# Substitutions in an antibody Fv against a viral GIY-YIG domain protein

A lysine on one helix was the most distinctive residue of this site: in the starting model, acidic and aromatic side chains of the antibody surrounded it. The target was a GIY-YIG domain-containing protein from a viral metagenome. All structures and binding effects here were computed, and none came from an experiment.

Target sequence: MVCSKCKQPGHNVTSCNMVSPMTEPTYVPPEKKENTYYCYFLGQHNNWNGQTYNGYTTNLKRRLRQHNGEIKGGAWATTAKDNGSWSFIAVLTSSSWQSISRAMACEWNCRYPTRKKPRPKIYAGSEGRINSLSEIFTHIKDDVRLYIHPEFYDQSVNLNLPSHVTLCTNLDELSNK

Starting Fv: VH: EVQLVQSGAEVKKPGASVKVSCKASGYNFYSYFMYWVRQAPGQGLEWIGEILPFILLKNFNEKFKSRATLTVDTSTSTAYLELSSLRSEDTAVYYCARFSLDYYWGQGTLVTVSS VL: DIQMTQSPSSLSASVGDRVTITCKASQNVDDVLAWFQQKPGKAPKGLIRSADTLLSGVPSRFSGSGSGTDFTLTISSLQPEDFATYYCQQDNDDPVTFGQGTKVEIK

Structure prediction before any mutation:
Amino acid sequence: MVCSKCKQPGHNVTSCNMVSPMTEPTYVPPEKKENTYYCYFLGQHNNWNGQTYNGYTTNLKRRLRQHNGEIKGGAWATTAKDNGSWSFIAVLTSSSWQSISRAMACEWNCRYPTRKKPRPKIYAGSEGRINSLSEIFTHIKDDVRLYIHPEFYDQSVNLNLPSHVTLCTNLDELSNK
Amino acid sequence: EVQLVQSGAEVKKPGASVKVSCKASGYNFYSYFMYWVRQAPGQGLEWIGEILPFILLKNFNEKFKSRATLTVDTSTSTAYLELSSLRSEDTAVYYCARFSLDYYWGQGTLVTVSS
Amino acid sequence: DIQMTQSPSSLSASVGDRVTITCKASQNVDDVLAWFQQKPGKAPKGLIRSADTLLSGVPSRFSGSGSGTDFTLTISSLQPEDFATYYCQQDNDDPVTFGQGTKVEIK
């Protein structure tokens, strides 16, 4: 039953999709080690009022380096050559995110807090993006751990965060021993 | 000007712990990974781990994971490496470093473990 | 773990020589490869990041090339101050790993 190449119930190998009417995914890569999915916001720590960005990733370190132009794959809108340095201003994660599609859905809601285009101008800049979290979480119902850059911590106390969102500002809770 | 200034040399007995500090200045401490790397006498460089102070995201060399603790004090822009259950083979110079955009190294902290 | 193997382990050269040091990764590391210089008793110093990007304050006689698994550091005209040990580093995958070093001696 399991395709010997993809090791998944769905497959994109020469023979597997021709069995039975079940709709199989076209290709599923080999099983990886467990992944944590993140949604994130970027600001520029040399100009917090400047351009911002939001995205999703399974690897925060690699993704930040891509945005800063230190490795290939960063978006052109975020790649800075002269003096811009991108910094995470907020990071969201949830243990319920078991696939990329959940992170992508979260990223879309982060991009459009009202669920309508365009994003309101009151949500521009790093401060505006942080303020938009109150509206974003009216639409995101997952149990989310939310991390906010200390520059914006005082502002974050004014957010209307629902009970399924845990604001993680106490770093002592992240023991690695 | 970016600077990484480390605490002074330490002499320890086997089984003890050591805590090395690294005070960062001249850049946004929250926004960059801080790396820890060591070098035994006459040997090459060995990565211990790294921490992103913003969310305390930590990555470790598995060799050290059970004995190494990475922490930060954001109010003083200081990173710490604590290494427990010291052995003579832990004798090394310990470095903090930033490897993003431009690269910076602390001056190193010699830790000597001997009976 | 990705093993980084440098060649040669040591070399002797004269001032003005072109010096080439290679670094081979046991697996693809894309372009996430850096070069460091270390003089006796000193902390390492960054030379090159991202395989080919010269760090600030590094003389233009230093250059890097390569991608994937095969990387090269070149010193186009060796100077007396270039006597040092050189290390490559991959930071594409954890654990971060370094080459064993190449000692460059001035004749």
């Amino acid at each position: 039953m399991v395709c010997s190449k993809c090791k998944q119930p769905g497959h994109n190998v020469t023979s597997c999709n021709m069995v039975s009417p079940m709709t199989e995914p076209t290709y599923v890569p080999p099983e990886k080690k467990e992944n944590t999915y993140y949604c994130y916001f970027l600001g520029q720590h040399n100009n917090w009022n400047g351009q911002t960005y939001n995205g999703y990733t399974t690897n925060l370190k690699r993704r930040l380096r891509q945005h800063n132009g230190e490795i290939k794959g960063g978006a052109w809108a975020t790649t800075a050559k002269d003096n811009g340095s991108w910094s995470f201003i907020a990071v969201l994660t949830s243990s319920s995110w078991q696939s990329i599609s959940r992170a992508m859905a979260c990223e879309w809601n982060c991009r459009y807090p009202t669920r309508k285009k365009p994003r309101p101008k009151i949500y521009a800049g790093s401060e505006g993006r942080i303020n938009s979290l109150s509206e974003i979480f009216t639409h995101i119902k997952d149990d989310v751990r939310l991390y906010i850059h200390p520059e914006f911590y005082d502002q974050s106390v004014n957010l209307n965060l629902p009970s399924h969102v845990t604001l993680c500002t106490n770093l002592d809770e992240l023991s690695n021993k | 000007e970016v600077q990484l200034v480390q605490s002074g040399a330490e002499v320890k007995k086997p089984g003890a712990s050591v805590k090395v500090s690294c005070k960062a200045s001249g850049y946004n401490f929250y926004s960059y990974f801080m790396y820890w790397v060591r070098q035994a006498p006459g040997q090459g460089l060995e990565w211990i781990g790294e921490i992103l102070p913003f969310i305390l995201l930590k990555n470790f060399n598995e060799k050290f994971k059970s004995r190494a603790t990475l922490t930060v004090d954001t109010s003083t822009s200081t990173a710490y490496l604590e290494l427990s259950s010291l052995r003579s083979e832990d004798t090394a110079v310990y470095y903090c470093a930033r490897f993003s955009l431009d690269y910076y190294w602390g001056q190193g902290t010699l830790v000597t473990v001997s009976s | 773990d990705i093993q980084m193997t440098q060649s040669p382990s040591s070399l002797s050269a004269s001032v003005g020589d072109r010096v080439t040091i290679t670094c081979k990764a046991s697996q693809n590391v894309d372009d996430v490869l850096a070069w460091f210089q270390q003089k006796p008793g000193k902390a390492p110093k960054g030379l090159i990041r991202s395989a080919d990007t010269l760090l600030s304050g590094v003389p233009s006689r230093f250059s890097g090339s390569g991608s994937g698994t095969d990387f090269t550091l070149t010193i186009s005209s060796l100077q007396p101050e270039d006597f040092a040990t050189y290390y490559c580093q991959q930071d594409n995958d954890d654990p971060v790993t370094f080459g064993q070093g190449t000692k460059v001696e001035i004749k």

Numbering runs sequentially along each chain, without an antibody scheme. Binder residues are marked VH or VL, and unmarked residues belong to the target. That lysine, Lys61, shared its helix with Arg65. The site also included strands around Phe88 and Tyr147, and loops bearing His45, Glu70, His149 and Leu171.

## Candidate 1: VH Leu56Gly

VH Leu56, in CDR-H2, rested against Leu171. The glycine variant probably bound more strongly, by the prediction, and became the working design.

Glycine only grazed Leu171 and Leu174, so the contacts did not explain the gain. Its backbone freedom may have suited the loop as it then stood.

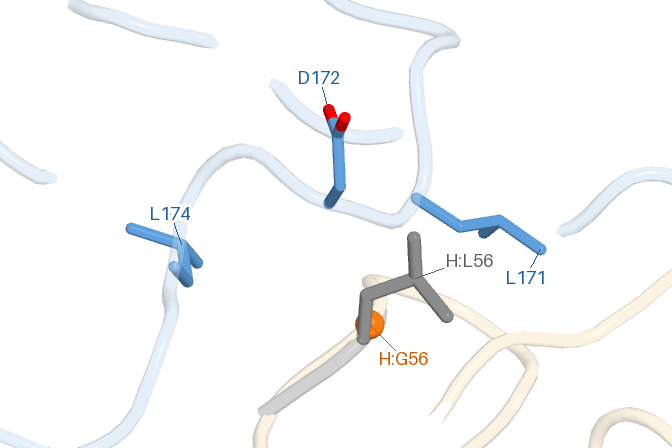
VH Leu56Gly beside Leu171, Asp172 and Leu174, with the old side chain gray, the new residue orange and the target's residues blue. In every panel, a dashed line is a polar contact in that particular model; the discussion ignores those that don't recur across predictions.

## Candidate 2: VH Ser31Asn

VH Ser31, in CDR-H1, hydrogen-bonded to Ser87 and His149. Against the working design, the asparagine variant was predicted to be far worse and was dropped.

Asparagine kept Ser87 but traded His149 for His45, while VH Tyr32 lost its hold on His45 and VH Tyr30 left His149. The larger amide may have displaced its neighbours, at a cost that new hydrogen bonds elsewhere did not cover.

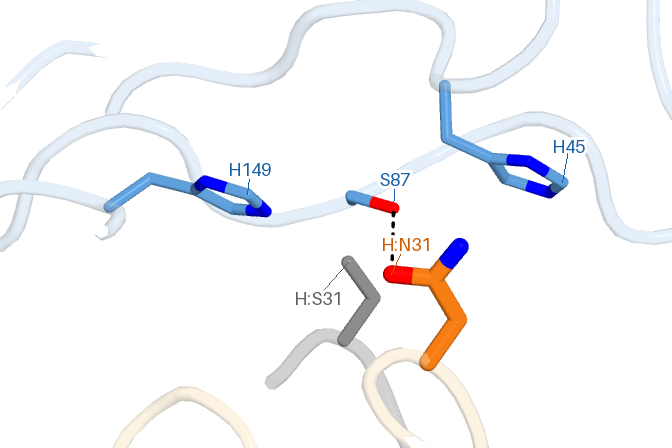
VH Ser31Asn with target His45, Ser87 and His149.

## Candidate 3: VH Gly56Phe

Phenylalanine replaced the glycine that skimmed Leu171 and Leu174. The computed call was no real difference, so glycine stayed.

The ring lay against Asn170. There was apparently room for bulk here, which argued against simple crowding as the reason glycine had beaten leucine.

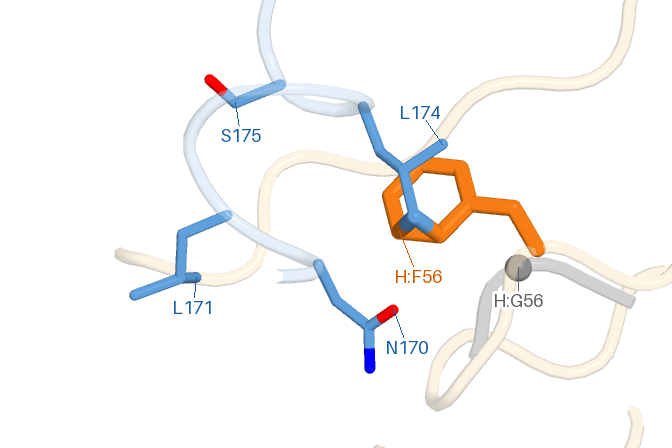
VH Gly56Phe with target Asn170, Leu171 and Leu174.

## Candidate 4: VH Tyr32Phe/Phe54Leu/Gly56Asn/Leu101Met

VH Tyr32 touched and hydrogen-bonded to His45. In CDR-H2, VH Phe54 nestled among Phe88, Ala90, Val91 and Tyr147 through His149, while VH Gly56 brushed Leu171 and Leu174. VH Leu101, in CDR-H3, met Glu70 and Gly84. When these substitutions went in together, predicted affinity fell sharply, and none was kept.

VH Leu54 retained only Phe88 and His149, and VH Phe32, lacking the hydroxyl, had no lasting contact. VH Ser31 also lost its hydrogen bonds. VH Asn56 hardly engaged, and VH Met101 added Asn83. The two aromatic positions were plausible culprits, though neither was isolated.

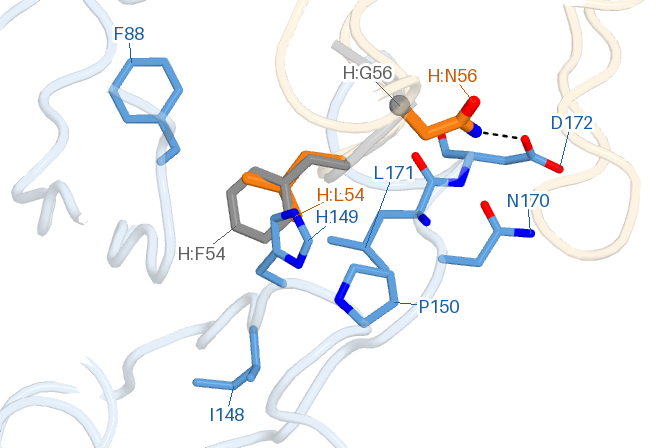
VH Phe54Leu/Gly56Asn with target Phe88, His149, Asn170 and Leu171.

## Candidate 5: VH Ile55Pro

VH Ile55, in CDR-H2, leaned on Tyr147 and Leu174. The modelled effect of proline on affinity was beneficial, and it entered the working design.

Proline sat against Val91 and Leu174. Elsewhere, VL Asp94 gained a salt bridge to Lys61 and VH Tyr32 bonded to the Gly84 backbone, although hydrogen bonds from VH Ser31 to His149 and VH Leu101 to Glu70 disappeared. Proline restricts the backbone, so it may have steadied the loop while still presenting a nonpolar surface.

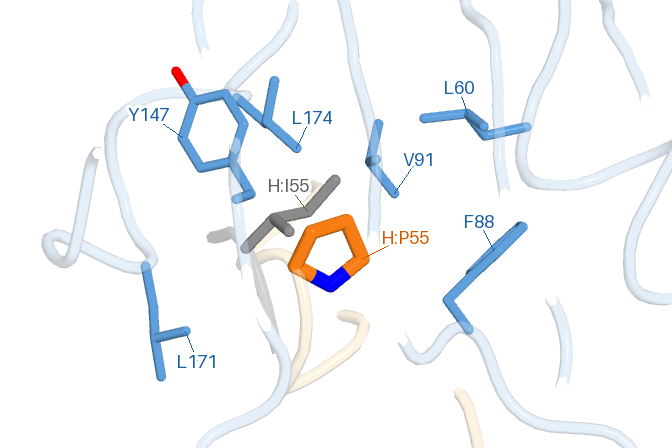
VH Ile55Pro with target Phe88, Val91, Tyr147 and Leu174.

## Candidate 6: VH Phe33Tyr/Gly56Phe/Phe99Ser/Leu101Trp

VH Phe33, in CDR-H1, flanked Lys61, and VH Gly56 grazed the Leu171 loop. In CDR-H3, VH Phe99 just reached Glu70, which VH Leu101 pressed against. Upon substitution, the complex was predicted to form less readily, and the working design stood.

VH Tyr33 stayed on Lys61, VH Phe56 met Leu171, and VH Ser99 remained marginal. VH Trp101 spread over Asn68 through Glu70 and Asn83, while VH Ser100 lost its bond to Glu70. Wider contact did not bring a better prediction, and no single substitution could be blamed.

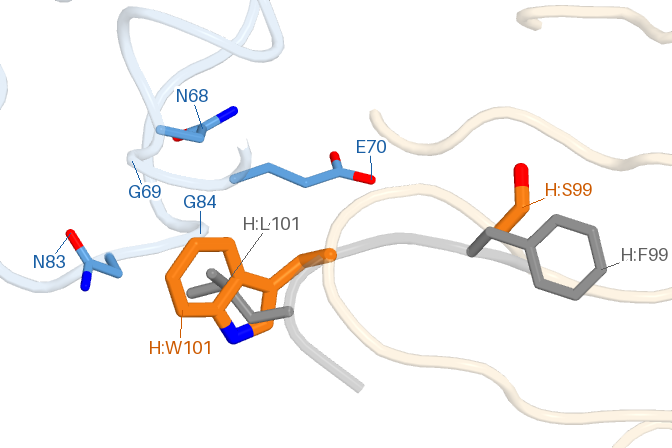
VH Phe99Ser/Leu101Trp with target Asn68, Gly69, Glu70 and Asn83.

## Candidate 7: VH Tyr32Lys/Phe33Tyr/Leu52Phe and VL Asp91Arg

VH Tyr32 engaged His45 and the Gly84 backbone, VH Phe33 lay along Lys61, and VH Leu52 in CDR-H2 touched Leu64 and Phe88. VL Asp91, in CDR-L3, formed salt bridges with Lys61 and Arg65. This variant was expected to bind far less strongly and was discarded.

VL Arg91 paired with Glu70 but gave up the original bridges and put a positive charge beside Arg65. VH Tyr35 lost its bond to Lys61, and VH Lys32 lost His45, while VH Tyr33 and VH Phe52 kept their predecessors' partners. Charge reversal was a likely contributor, though not tested alone.

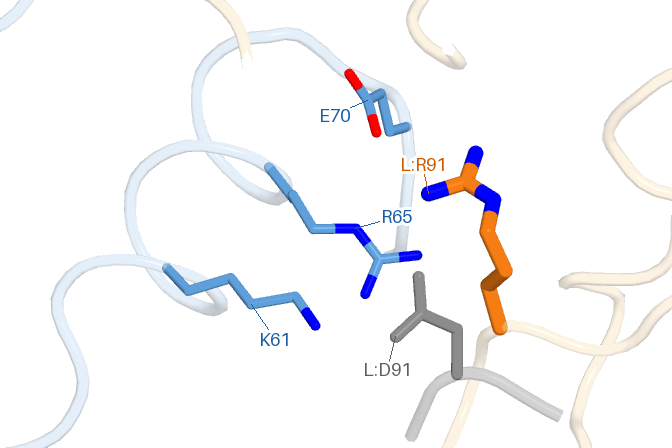
VL Asp91Arg with target Lys61, Arg65 and Glu70.

## Candidate 8: VH Ser100Gly

VH Ser100, in CDR-H3, hydrogen-bonded to Glu70. Compared with the working design, glycine was computed to be about equivalent and was not adopted.

The bond gave way to a glancing touch. It may have been worth little, as is common where water competes for polar groups.

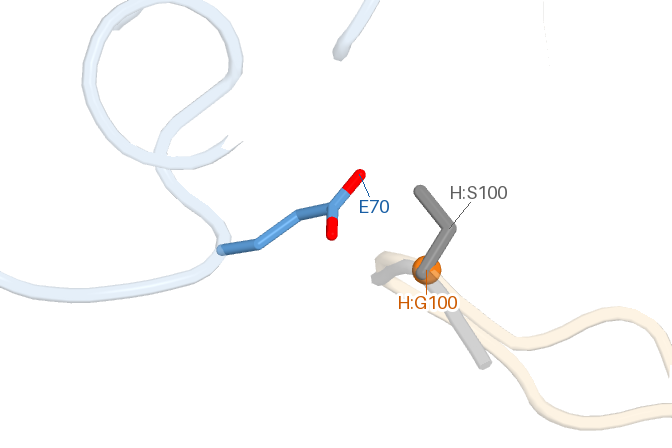
VH Ser100Gly with target Glu70.

## Candidate 9: VH Asn28Ser

VH Asn28, in CDR-H1, lay against His45. The call on predicted binding was essentially no difference, and asparagine remained.

Serine also reached His45, and VH Leu57 picked up Asn176. The His45 contact apparently did not require the amide.

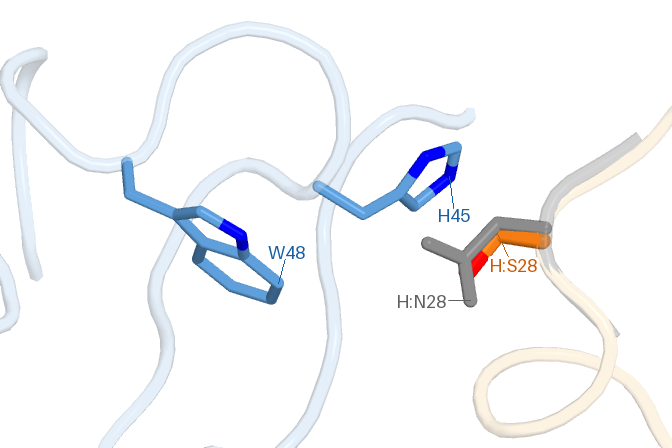
VH Asn28Ser with target His45 and Trp48.

## Candidate 10: VH Leu52Ser

VH Leu52 spanned Leu64 on the helix and Phe88 on a strand. With serine in its place, modelled affinity fell, so leucine was retained.

Serine made no stable contact, and the VL Asp94 bridge to Lys61 vanished. A short polar side chain probably could not cover this hydrophobic patch.

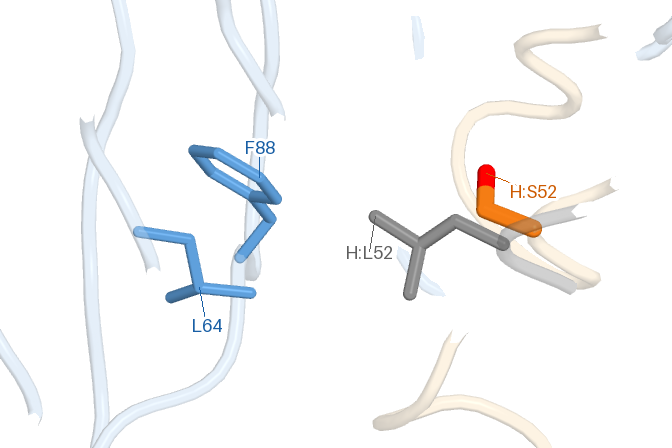
VH Leu52Ser with target Leu64 and Phe88.

## Candidate 11: VH Leu101Phe

VH Leu101 rested on Glu70. The expected effect of phenylalanine on affinity was about nil, and the working design was unchanged.

The ring added Asn68, Gly69 and Gly84, but VL Ser50 lost its hydrogen bond to the Glu70 backbone. The changes may have cancelled, or extra packing here may have mattered little.

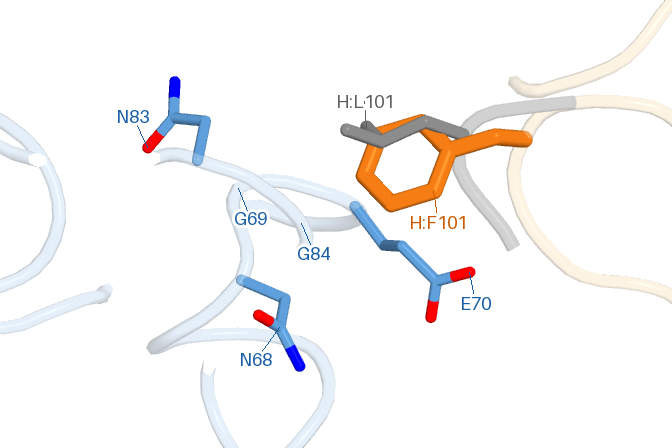
VH Leu101Phe with target Asn68, Gly69, Glu70 and Gly84.

## Candidate 12: VH Met34Ile/Gly56Leu/Ser100Gly and VL Asp31Ser

VH Met34, in CDR-H1, had no consistent target contact, and VH Gly56 skimmed Leu171, Asp172 and Leu174. VH Ser100 bonded to Glu70, and VL Asp31 in CDR-L1 formed a salt bridge with Lys72. Upon these substitutions, the complex formed more readily in the prediction, and all four joined the working design.

VH Leu56 now lay against Asp172 and Glu173, its backbone hydrogen-bonded to that of Leu174. VH Tyr30 and VH Phe54 gained Asn170, and VH Pro55 gained Phe88. VH Ile34 and VL Ser31 had no firm contact, VH Gly100 only brushed Glu70, and the salt bridges from VL Asp31 and VL Asp94 were lost.

Leucine had thus returned where removing it once helped. It may have fitted differently next to VH Pro55, but the credit belonged to the whole set.

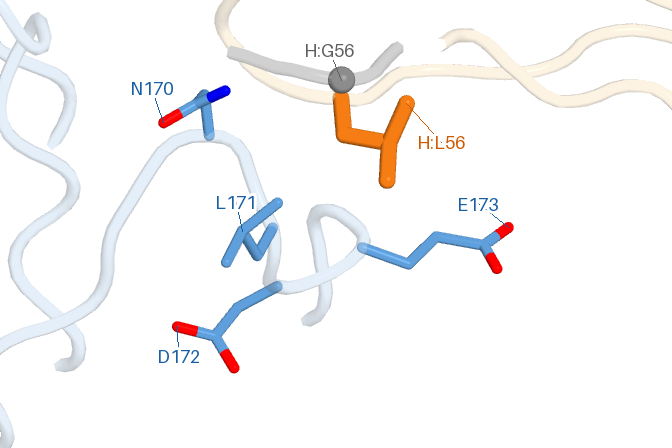
VH Gly56Leu with target Asn170, Leu171, Asp172 and Glu173.

## Candidate 13: VH Leu101Lys

VH Leu101 now touched Glu70 and Asn83. The lysine variant probably bound about as strongly, as modelled, and was not carried forward.

Lysine settled against Gly69 without bridging to Glu70, and VL Asn92 gained a hydrogen bond to Arg62. A nearby opposite charge was apparently not enough to help.

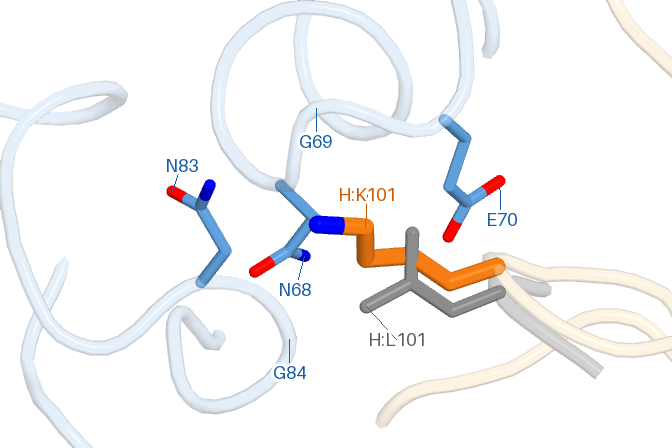
VH Leu101Lys with target Gly69, Glu70 and Asn83.

## Candidate 14: VH Asn28Ser

VH Asn28 still contacted His45 in the updated working design. Against that reference, serine was predicted to be roughly equivalent, so asparagine stayed.

Serine again preserved the contact, suggesting that either small polar residue would serve.

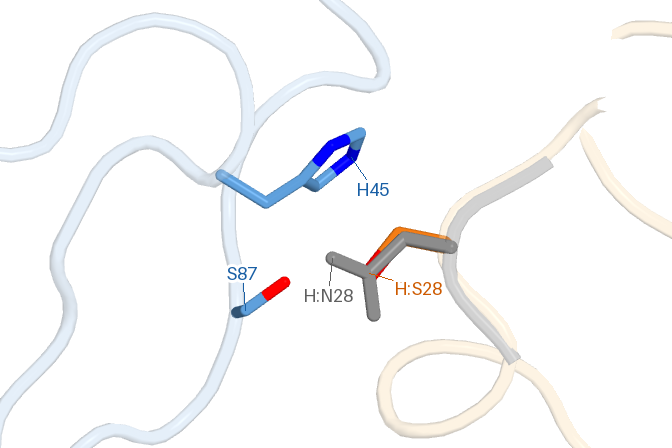
VH Asn28Ser with target His45 and Ser87.

## Candidate 15: VH Tyr32Trp/Tyr35Phe/Phe54Leu and VL Asp91Asn

In CDR-H1, VH Tyr32 bonded to the Gly84 backbone and VH Tyr35 to Lys61. VH Phe54 contacted Phe88, Ile89, Tyr147 through Pro150 and Asn170, while VL Asp91 paired with Lys61 and Arg65. The computed call was far worse, and the set was rejected.

The binder shifted on the target. VH Trp32 met Asn68 and Gly84, VH Phe35 lost the bond to Lys61, and VH Leu54 scarcely reached Ser87 and His149. VL Asn91 offered hydrogen bonds but no salt bridges. Lost aromatic packing and lost charge pairing could both have contributed, in unknown shares.

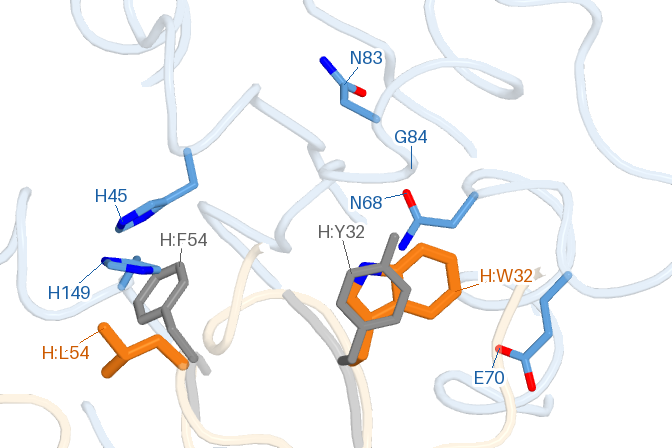
VH Tyr32Trp/Phe54Leu with target Asn68, Gly84 and His149, the old binder laid onto the new pose.

## What the predictions favored

The best design was candidate 12, predicted to bind far better than the start, with a confidently modelled interface. Its net substitutions were VH Met34Ile/Ile55Pro/Ser100Gly and VL Asp31Ser.

Final Fv: VH: EVQLVQSGAEVKKPGASVKVSCKASGYNFYSYFIYWVRQAPGQGLEWIGEILPFPLLKNFNEKFKSRATLTVDTSTSTAYLELSSLRSEDTAVYYCARFGLDYYWGQGTLVTVSS VL: DIQMTQSPSSLSASVGDRVTITCKASQNVDSVLAWFQQKPGKAPKGLIRSADTLLSGVPSRFSGSGSGTDFTLTISSLQPEDFATYYCQQDNDDPVTFGQGTKVEIK

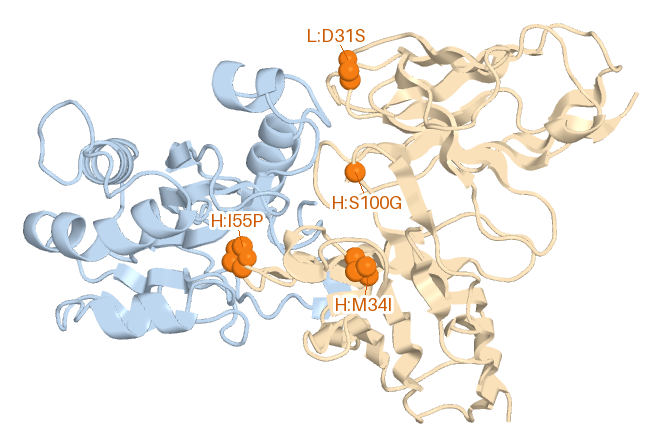
The final complex, with the target pale blue, the binder pale orange and side chains that differ from the start as orange spheres.

The predictions favored a nonpolar CDR-H2 tip against Phe88 and its surroundings, with an aromatic ring at VH 54 and proline at VH 55. Leucine beat serine at VH 52, although it had no steady contact in the final model. The preference at VH 56 seemed to depend on context.

Around Lys61 and Arg65, the favored design kept acidic VL Asp91 and VH Glu50, the VH Phe33 ring and the VH Tyr35 hydroxyl. Small VH Ser31 bonded to Ser87, and VH Tyr32 to the Gly84 backbone. VH positions 28, 100 and 101 tolerated the single substitutions tried, without predicted gain.

The clearest things to avoid were asparagine at VH 31 and serine at VH 52, each tested alone. The predictions also strongly disfavored sets that replaced VH Tyr32 while shrinking VH Phe54 or removing the negative charge of VL Asp91, so they supported leaving those residues in place.